Researcher: The target is a ChsH2 C-terminal OB-fold domain-containing protein from Pseudomonadota: MQTAESRSPETQAAPSLAVLRCGACGKPTYPASAYGCQYCGAEPERGTVEQMPARGTLRNYVTVHAPLVRDMPPPFVVGEVDFAEGIREEVLLDVASEAELAPGMTVQGVIRADAPCGDRYPLRFVPASQEVQR

The starting nanobody, numbered sequentially along its chain, is: QVQLVESGGGLVQPGGSLRLSCAASGFTISNARMGWYRQAPGKQRELVARFQSGYPPKYADSVKGRFTISGDNAKNTVYLQMNSLKPEDTAVYYCNAVLAGIIYGPGSYQYWGQGTQVTVSS

Folding the sequences together gives this model.
Amino acid sequence: MQTAESRSPETQAAPSLAVLRCGACGKPTYPASAYGCQYCGAEPERGTVEQMPARGTLRNYVTVHAPLVRDMPPPFVVGEVDFAEGIREEVLLDVASEAELAPGMTVQGVIRADAPCGDRYPLRFVPASQEVQR
Amino acid sequence: QVQLVESGGGLVQPGGSLRLSCAASGFTISNARMGWYRQAPGKQRELVARFQSGYPPKYADSVKGRFTISGDNAKNTVYLQMNSLKPEDTAVYYCNAVLAGIIYGPGSYQYWGQGTQVTVSS
């Protein structure tokens, strides 16, 4: 008889970014649906879809107090994050306030399907502290 | 839940025509890079045609002038009109979608249909 209890962790894989890995120059383009390589112009079919960790360095952040994102009730915090291999993106930060943040800190993607607009924007980012943050 | 369902394959004589359909659910085709691929026995899967809203379609050299890819956003469906069919077109044809946007948890940004068989008998 197979133990069902040990199956749960494999269904909760960490969030990732899908990228187009160029088959000509080897560099990644985000998002994976890009029409071609942003560096060398190679056709997207010459590349492969890869996933990269949704973990990076927080560059800056701001609390948005206006309804600037469709269906996202303010206030919410947006940050600019440097991911691996030169990928930089704006992301939603799941923090109570900017007091939890500092430039240069590591942030990690998490799924928050039960957050405001979590059905549309479930990927959020949190400070990545293994001992302090839960 | 993302699904791609192909239909329209079958047996046809050389010179004939078929229209393949790929009905998409769980995403909007206007937000994806869509494609038709084919695989003959013992061969690698190859791109036949690419459709992406806002961009010109791309075709494999072997099908240019004979095949046309198109999309219908209202039906969320991509079509491959195949004319002047040749025995060399015999293959399983697969719909492919590469999604734009944020990953929502475990899963992929790339999806394939189950495939539909096209057989052109000489």

Modeller: All structures and binding effects here are computed rather than measured, and may be mistaken.

Researcher: The first round is Y55F. The binder's Tyr55, in CDR2, rests against target Tyr35. What does removing its hydroxyl do?

Modeller: It is predicted to impair binding severely, leaving no reliable bound pose. Phenylalanine keeps the ring, so the hydroxyl seems to matter, although the packing contact alone doesn't show why.

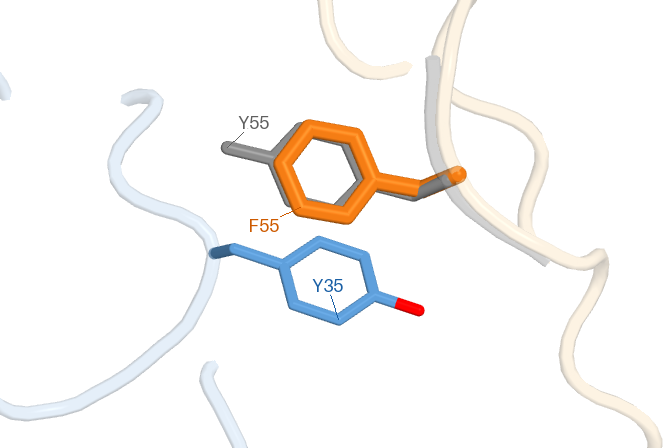
Y55F beside target Tyr35, overlaid on the earlier pose, with the old side chain gray, the new one orange and the target blue. Each close-up shows one of several predicted models, with close polar atoms joined by dashes; the description keeps to bonds found in a majority of the models.

Researcher: What about Q52S+Y55I? The binder's Gln52 hydrogen-bonds to the backbone of target Ser33, while Tyr55 meets target Tyr35.

Modeller: The modelled interface deteriorates sharply, and the nanobody cannot be placed with confidence. Serine may be too short for that hydrogen bond, and isoleucine lacks both ring and hydroxyl, but their effects can't be separated.

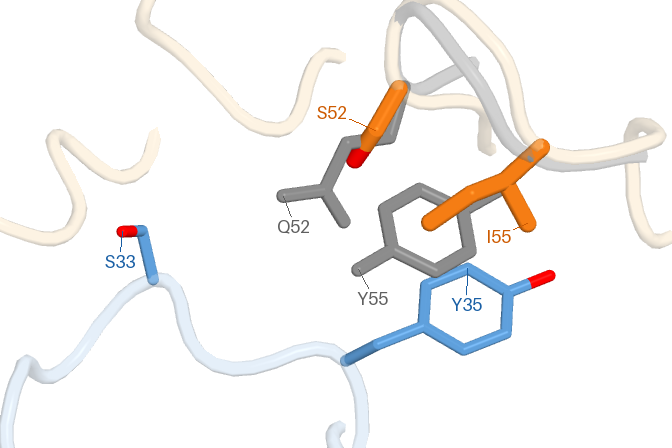
Q52S+Y55I on the earlier pose, with target Ser33 and Tyr35.

Researcher: In CDR3, Tyr104 lies against target Pro122. How does Y104L fare?

Modeller: Predicted binding is essentially unchanged, so the starting design remains the incumbent. The pose shifts, bringing Leu104 against target Pro15 and Ile111. Binder Ala100 and Ile102 gain contacts with target Pro31 and Leu17 respectively, while binder Arg33 loses its hydrogen bond to target Ser33. These changes may cancel out.

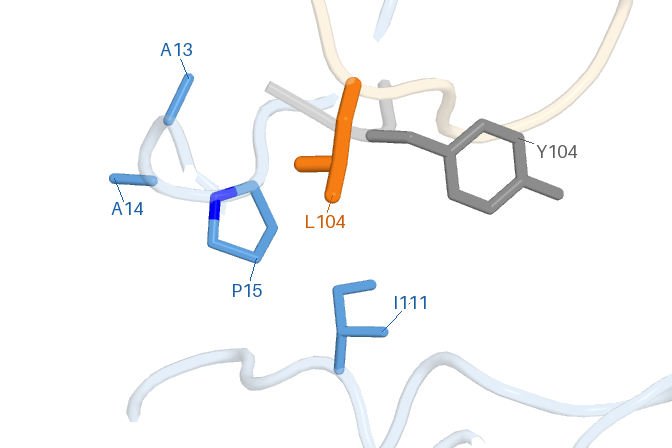
Y104L in the new pose, with target Ala13, Ala14, Pro15 and Ile111.

Researcher: And Y104G, which removes the side chain touching target Pro122 altogether?

Modeller: That is predicted to diminish binding greatly, with no dependable pose. Since leucine is tolerated, the position probably needs some hydrophobic bulk, or glycine makes the loop too flexible.

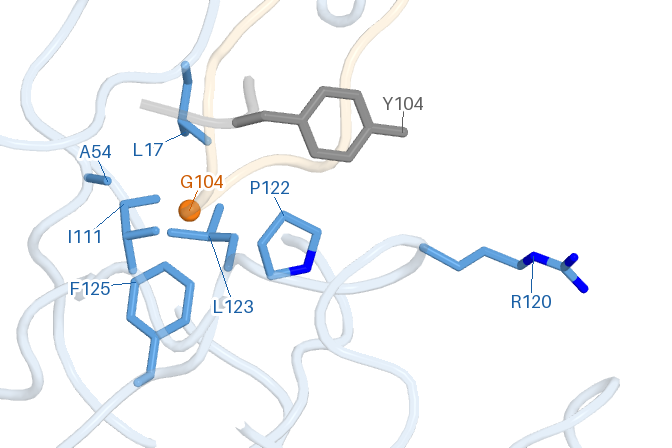
Y104G on the earlier pose, with target residues including Ile111, Pro122 and Leu123.

Researcher: Next is G105H+Y109M, also in CDR3. Gly105 has no consistent partner, and Tyr109 leans on target Ala18.

Modeller: The pair is predicted to impair binding, and the binder's placement becomes uncertain. Histidine might restrict the loop or methionine might fit poorly; either substitution could be responsible.

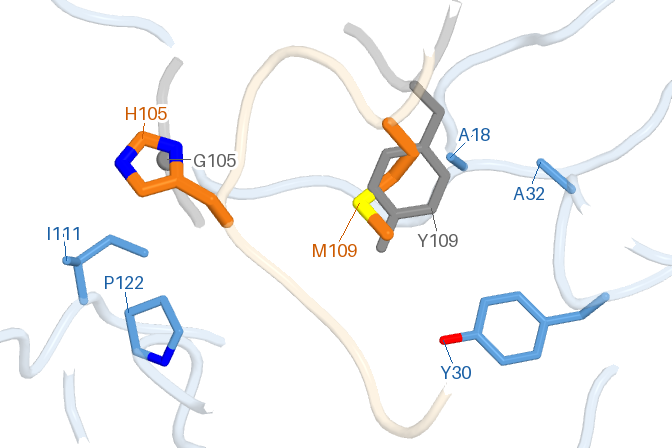
G105H+Y109M, with target Ala18, Tyr30, Ala32, Ile111 and Pro122.

Researcher: The binder's Ile102 contacts target Leu123 from CDR3. What happens with I102V?

Modeller: The modelled interface improves, and this becomes the incumbent. Valine still meets target Leu123. A branched hydrophobic side chain one carbon smaller may settle there more easily, though the unchanged contact doesn't explain the gain.

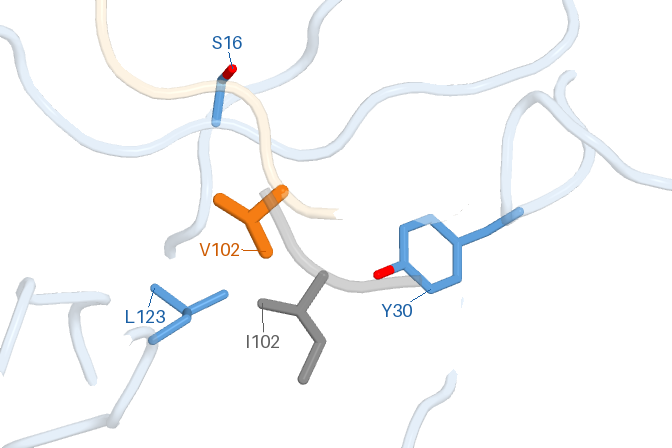
I102V, with target Ser16, Tyr30 and Leu123.

Researcher: With Val102 carried forward, Y55F comes up again, at the ring that touches target Tyr35.

Modeller: Once more it is predicted to diminish binding steeply, and no trustworthy pose emerges. The same result in two backgrounds strengthens the inference that the hydroxyl matters.

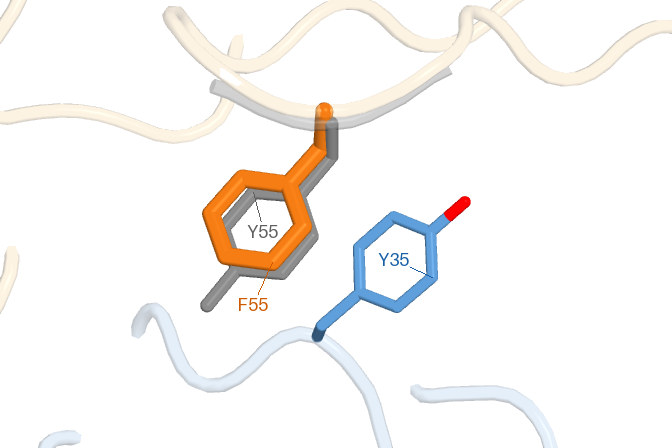
Y55F overlaid on the earlier pose, beside target Tyr35.

Researcher: In the incumbent, binder Tyr109 touches both Ala18 and Gln51 of the target. What does Y109H do?

Modeller: The modelled interface deteriorates badly, without a settled arrangement to inspect. Histidine's polar ring nitrogens may be poorly accommodated beside the methyl group of target Ala18, but that is tentative.

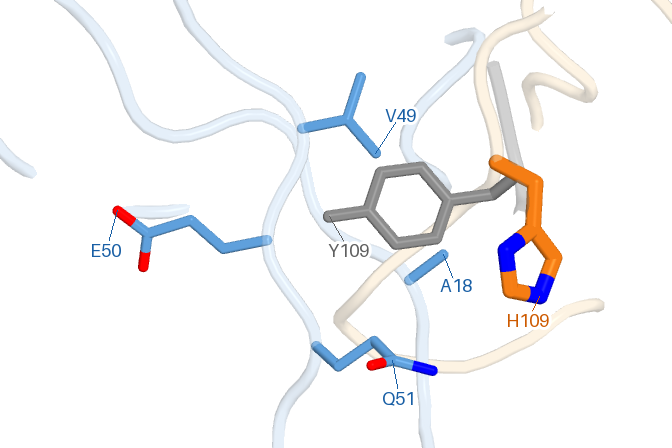
Y109H on the earlier pose, with target Ala18, Val49, Glu50 and Gln51.

Researcher: Its CDR3 neighbour Gln110 sits against target Val49. How about Q110L?

Modeller: It is predicted to impair binding heavily, and the docking is unresolved. Leucine beside valine looks chemically reasonable, so the contact offers no explanation. Perhaps glutamine's amide suits a partly exposed position or supports the loop.

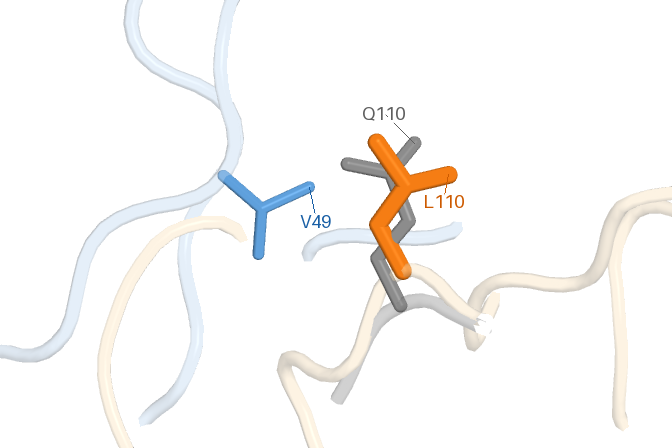
Q110L on the earlier pose, beside target Val49.

Researcher: Now R33I+V102P. Arg33, in CDR1, hydrogen-bonds to the target backbone at Ala32, Ser33 and Ala34, and presses against target Ser33 and Pro44. Binder Val102 meets target Leu123.

Modeller: Together they are predicted to diminish binding drastically, with no credible pose. Isoleucine's side chain cannot donate hydrogen bonds, and proline may distort CDR3. This round can't apportion the loss.

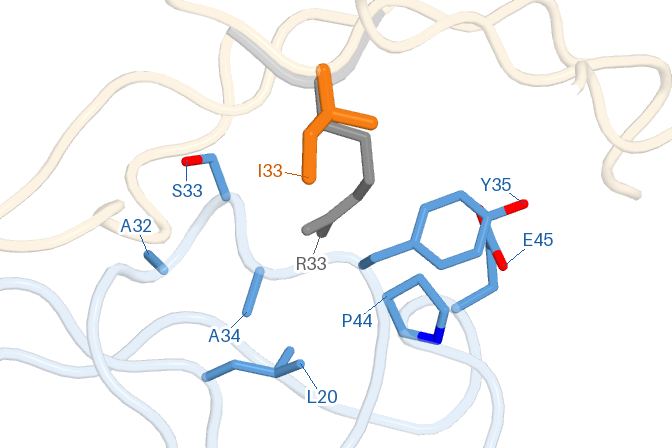
R33I on the earlier pose, with target residues including Ala32, Ser33, Ala34 and Pro44.

Researcher: R33N alone keeps a polar side chain where arginine bonds to that stretch of target backbone. What follows?

Modeller: The modelled interface deteriorates severely, and the binder has no clear placement. This isolates binder position 33. Asparagine probably lacks the reach and the spread of donors that let arginine engage neighbouring backbone carbonyls at once.

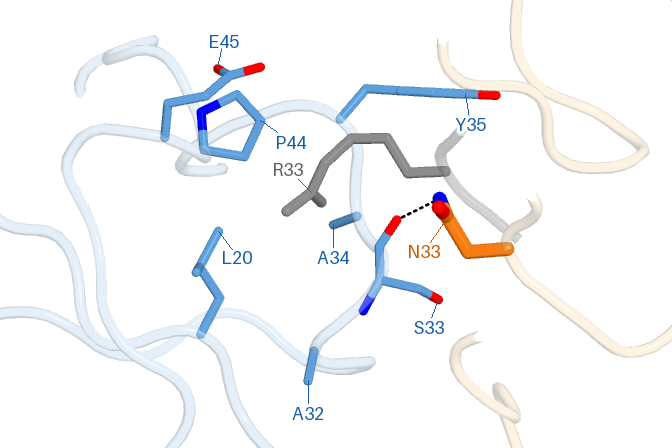
R33N, with target residues including Ala32, Ser33, Ala34 and Pro44.

Researcher: Y109A removes the binder ring lying against target Ala18 and Gln51. How does that compare with the incumbent?

Modeller: It is predicted to boost binding, so Ala109 joins Val102 in the new incumbent. Alanine only grazes target Ala18 and Val49. The ring appears dispensable, and a small side chain may give CDR3 room to settle. Histidine's problem, then, was probably something it introduced, more than the loss of tyrosine.

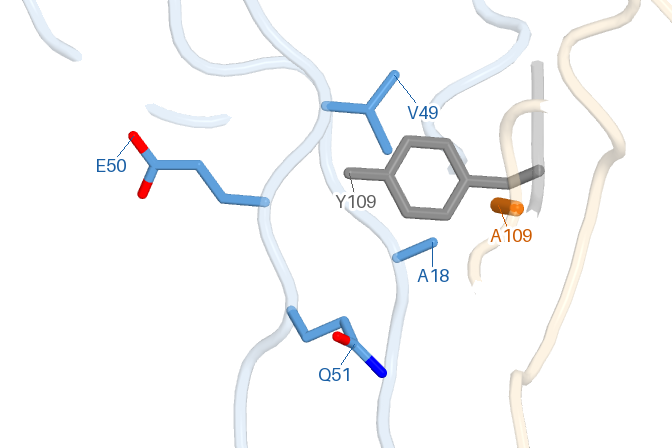
Y109A, with target Ala18, Val49, Glu50 and Gln51.

Researcher: Back in CDR2, Y55K replaces the ring next to target Tyr35 with a flexible, charged chain.

Modeller: That is predicted to impair binding greatly, yielding no convincing complex. Taken with phenylalanine, it suggests that this position needs the ring and hydroxyl together.

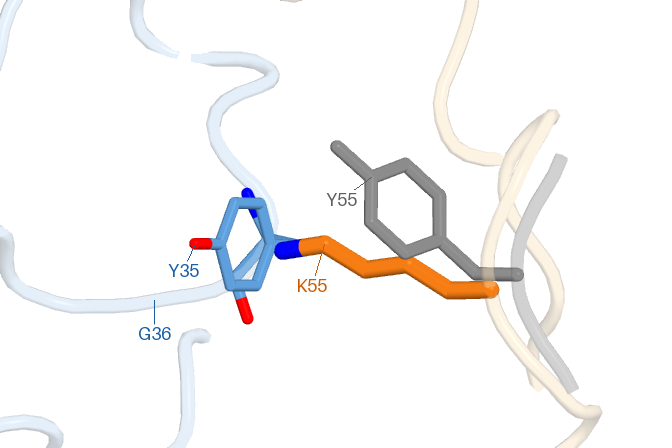
Y55K on the earlier pose, with target Tyr35 and Gly36.

Researcher: What about Y104P+A109I? Binder Tyr104 now rests on target Ile111, and Ala109 just brushes target Ala18 and Val49.

Modeller: The modelled interface deteriorates markedly, and the pose is too uncertain to read. Proline could bend the loop unfavourably, while isoleucine restores bulk where trimming helped. Neither effect is isolated.

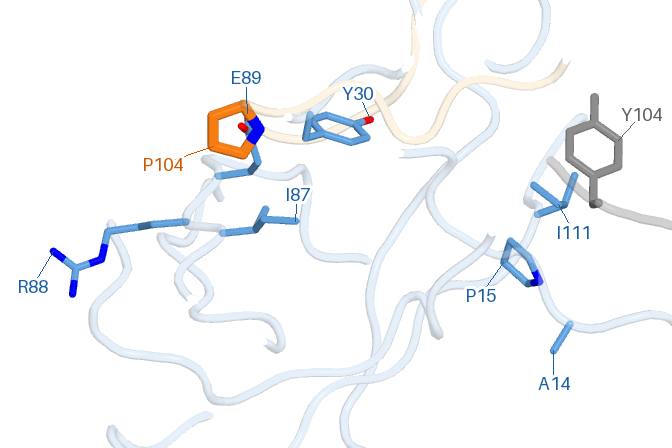
Y104P on the earlier pose, with target residues including Ala14, Pro15, Tyr30 and Ile111.

Researcher: Then R50L+V102Q. Arg50, in CDR2, forms salt bridges with target Glu43 and Glu45 and touches Pro44 between them. Binder Val102 still contacts target Leu123.

Modeller: This combination is predicted to diminish binding sharply, with no reliable geometry. Leucine removes a charge facing an acidic patch, and glutamine puts a polar group at a hydrophobic contact. Either or both could account for it.

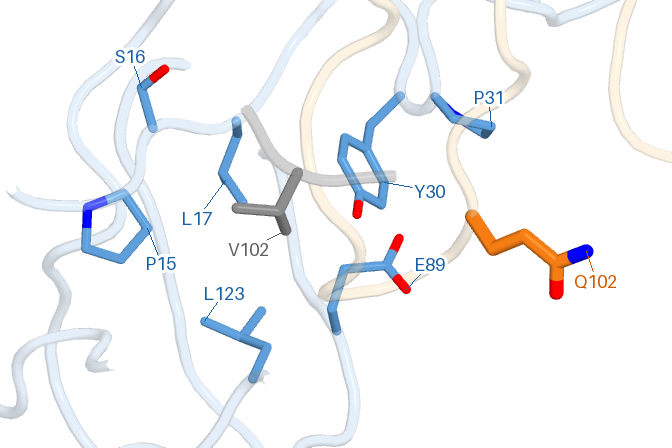
V102Q on the earlier pose, with target residues including Pro15, Tyr30 and Leu123.

Researcher: The next round is Y104L+G105P. Binder Tyr104 lies on target Ile111, while Gly105 only skims target Ala13.

Modeller: The modelled interface improves, and both substitutions enter the incumbent. Leu104 nestles against target Pro15 and Leu123, and Pro105 against target Ala13, Ala14, Pro15 and Ile111. Binder Val102 gains a backbone hydrogen bond to target Tyr30, though binder Ile103 loses contact with target Gln51. The pair may form a firmer hydrophobic surface. Y104L alone was neutral, but in an earlier background, so proline can't take sole credit.

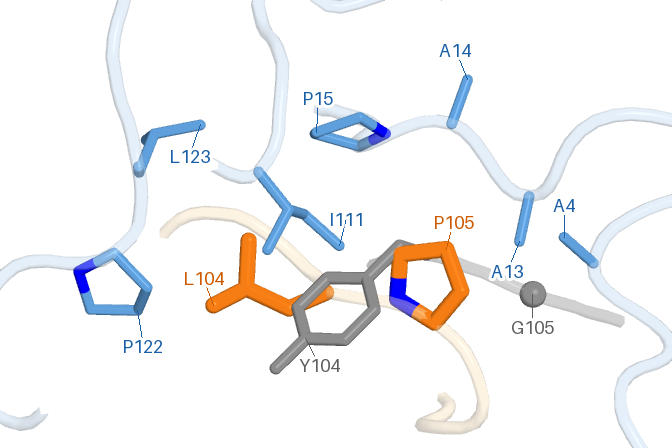
Y104L+G105P, with target residues including Ala13, Ala14, Pro15, Ile111 and Leu123.

Researcher: How does L99P+I103V do? In CDR3, Leu99 lightly touches target Ala32 and Ser33. Ile103 shares a backbone-to-backbone hydrogen bond with target Ser16 and leans on target Ala18.

Modeller: It is predicted to impair binding severely. The pose moves, leaving Pro99 without a stable partner and Val103 against target Tyr30 and Leu123. Binder Ala100 leaves target Pro31, and Val102 loses both target Pro15 and its bond to target Tyr30. The loop seems to slip out of register, through either substitution or both.

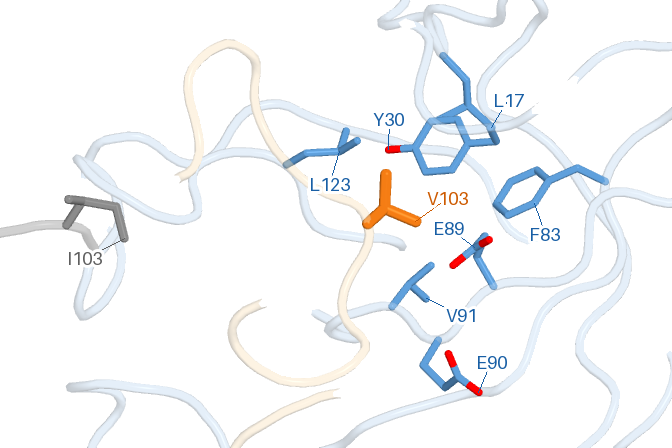
I103V in the new pose, with target residues including Leu17, Tyr30 and Leu123.

Researcher: And I103V+G107E? Binder Ile103 has those same contacts with target Ser16 and Ala18, and Gly107 has no persistent contact in the incumbent.

Modeller: The modelled interface deteriorates greatly. In a shifted pose, Val103 meets target Tyr121, and Glu107 lies near target Glu5. Binder Leu104 loses target Leu123, and Pro105 loses target Ala13 and Ala14. Charge repulsion may contribute. I103V is suspect too, appearing in both of these displaced designs, but it is never tried alone.

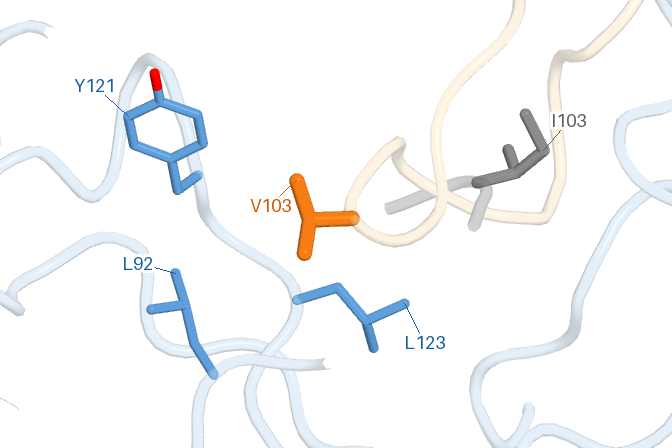
I103V in the new pose, with target Leu92, Tyr121 and Leu123.

Researcher: Which design comes out best overall?

Modeller: The one carrying I102V+Y104L+G105P+Y109A, a set predicted to improve binding greatly over the start, with a confidently modelled interface: QVQLVESGGGLVQPGGSLRLSCAASGFTISNARMGWYRQAPGKQRELVARFQSGYPPKYADSVKGRFTISGDNAKNTVYLQMNSLKPEDTAVYYCNAVLAGVILPPGSAQYWGQGTQVTVSS

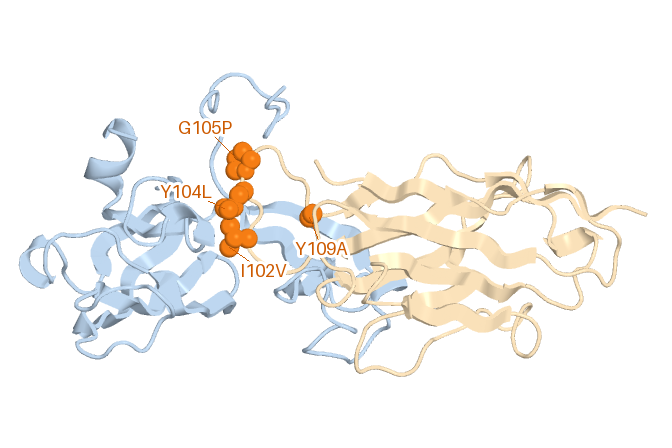
The final complex, with the target pale blue, the binder pale orange and side chains that differ from the start as orange spheres.

Researcher: So what does this target want from a binder?

Modeller: The predictions favor keeping a largely polar anchor in CDR1 and CDR2. Binder Arg33 and Gln52 donate hydrogen bonds to the target backbone around Ser33, while Arg50 and Lys58 supply positive charge to the target's Glu43 and Glu45 patch. Binder Tyr55 and the backbone of Pro56 hold target Tyr35.

In CDR3, they favor compact hydrophobic side chains. Val102, Leu104 and Pro105 cover the target surface formed by Pro15, Ile111 and Leu123, Ile103 lies along the target strand at Ser16 and Ala18, and a small alanine suits binder position 109.

They disfavor replacing binder Tyr55, shortening Arg33, and placing glycine at 104, histidine at 109 or leucine at 110. Evidence against losing Arg50, shortening Ile103, adding an acid at 107 or putting proline at 99, 102 or 104 is weaker, because it comes only from paired substitutions.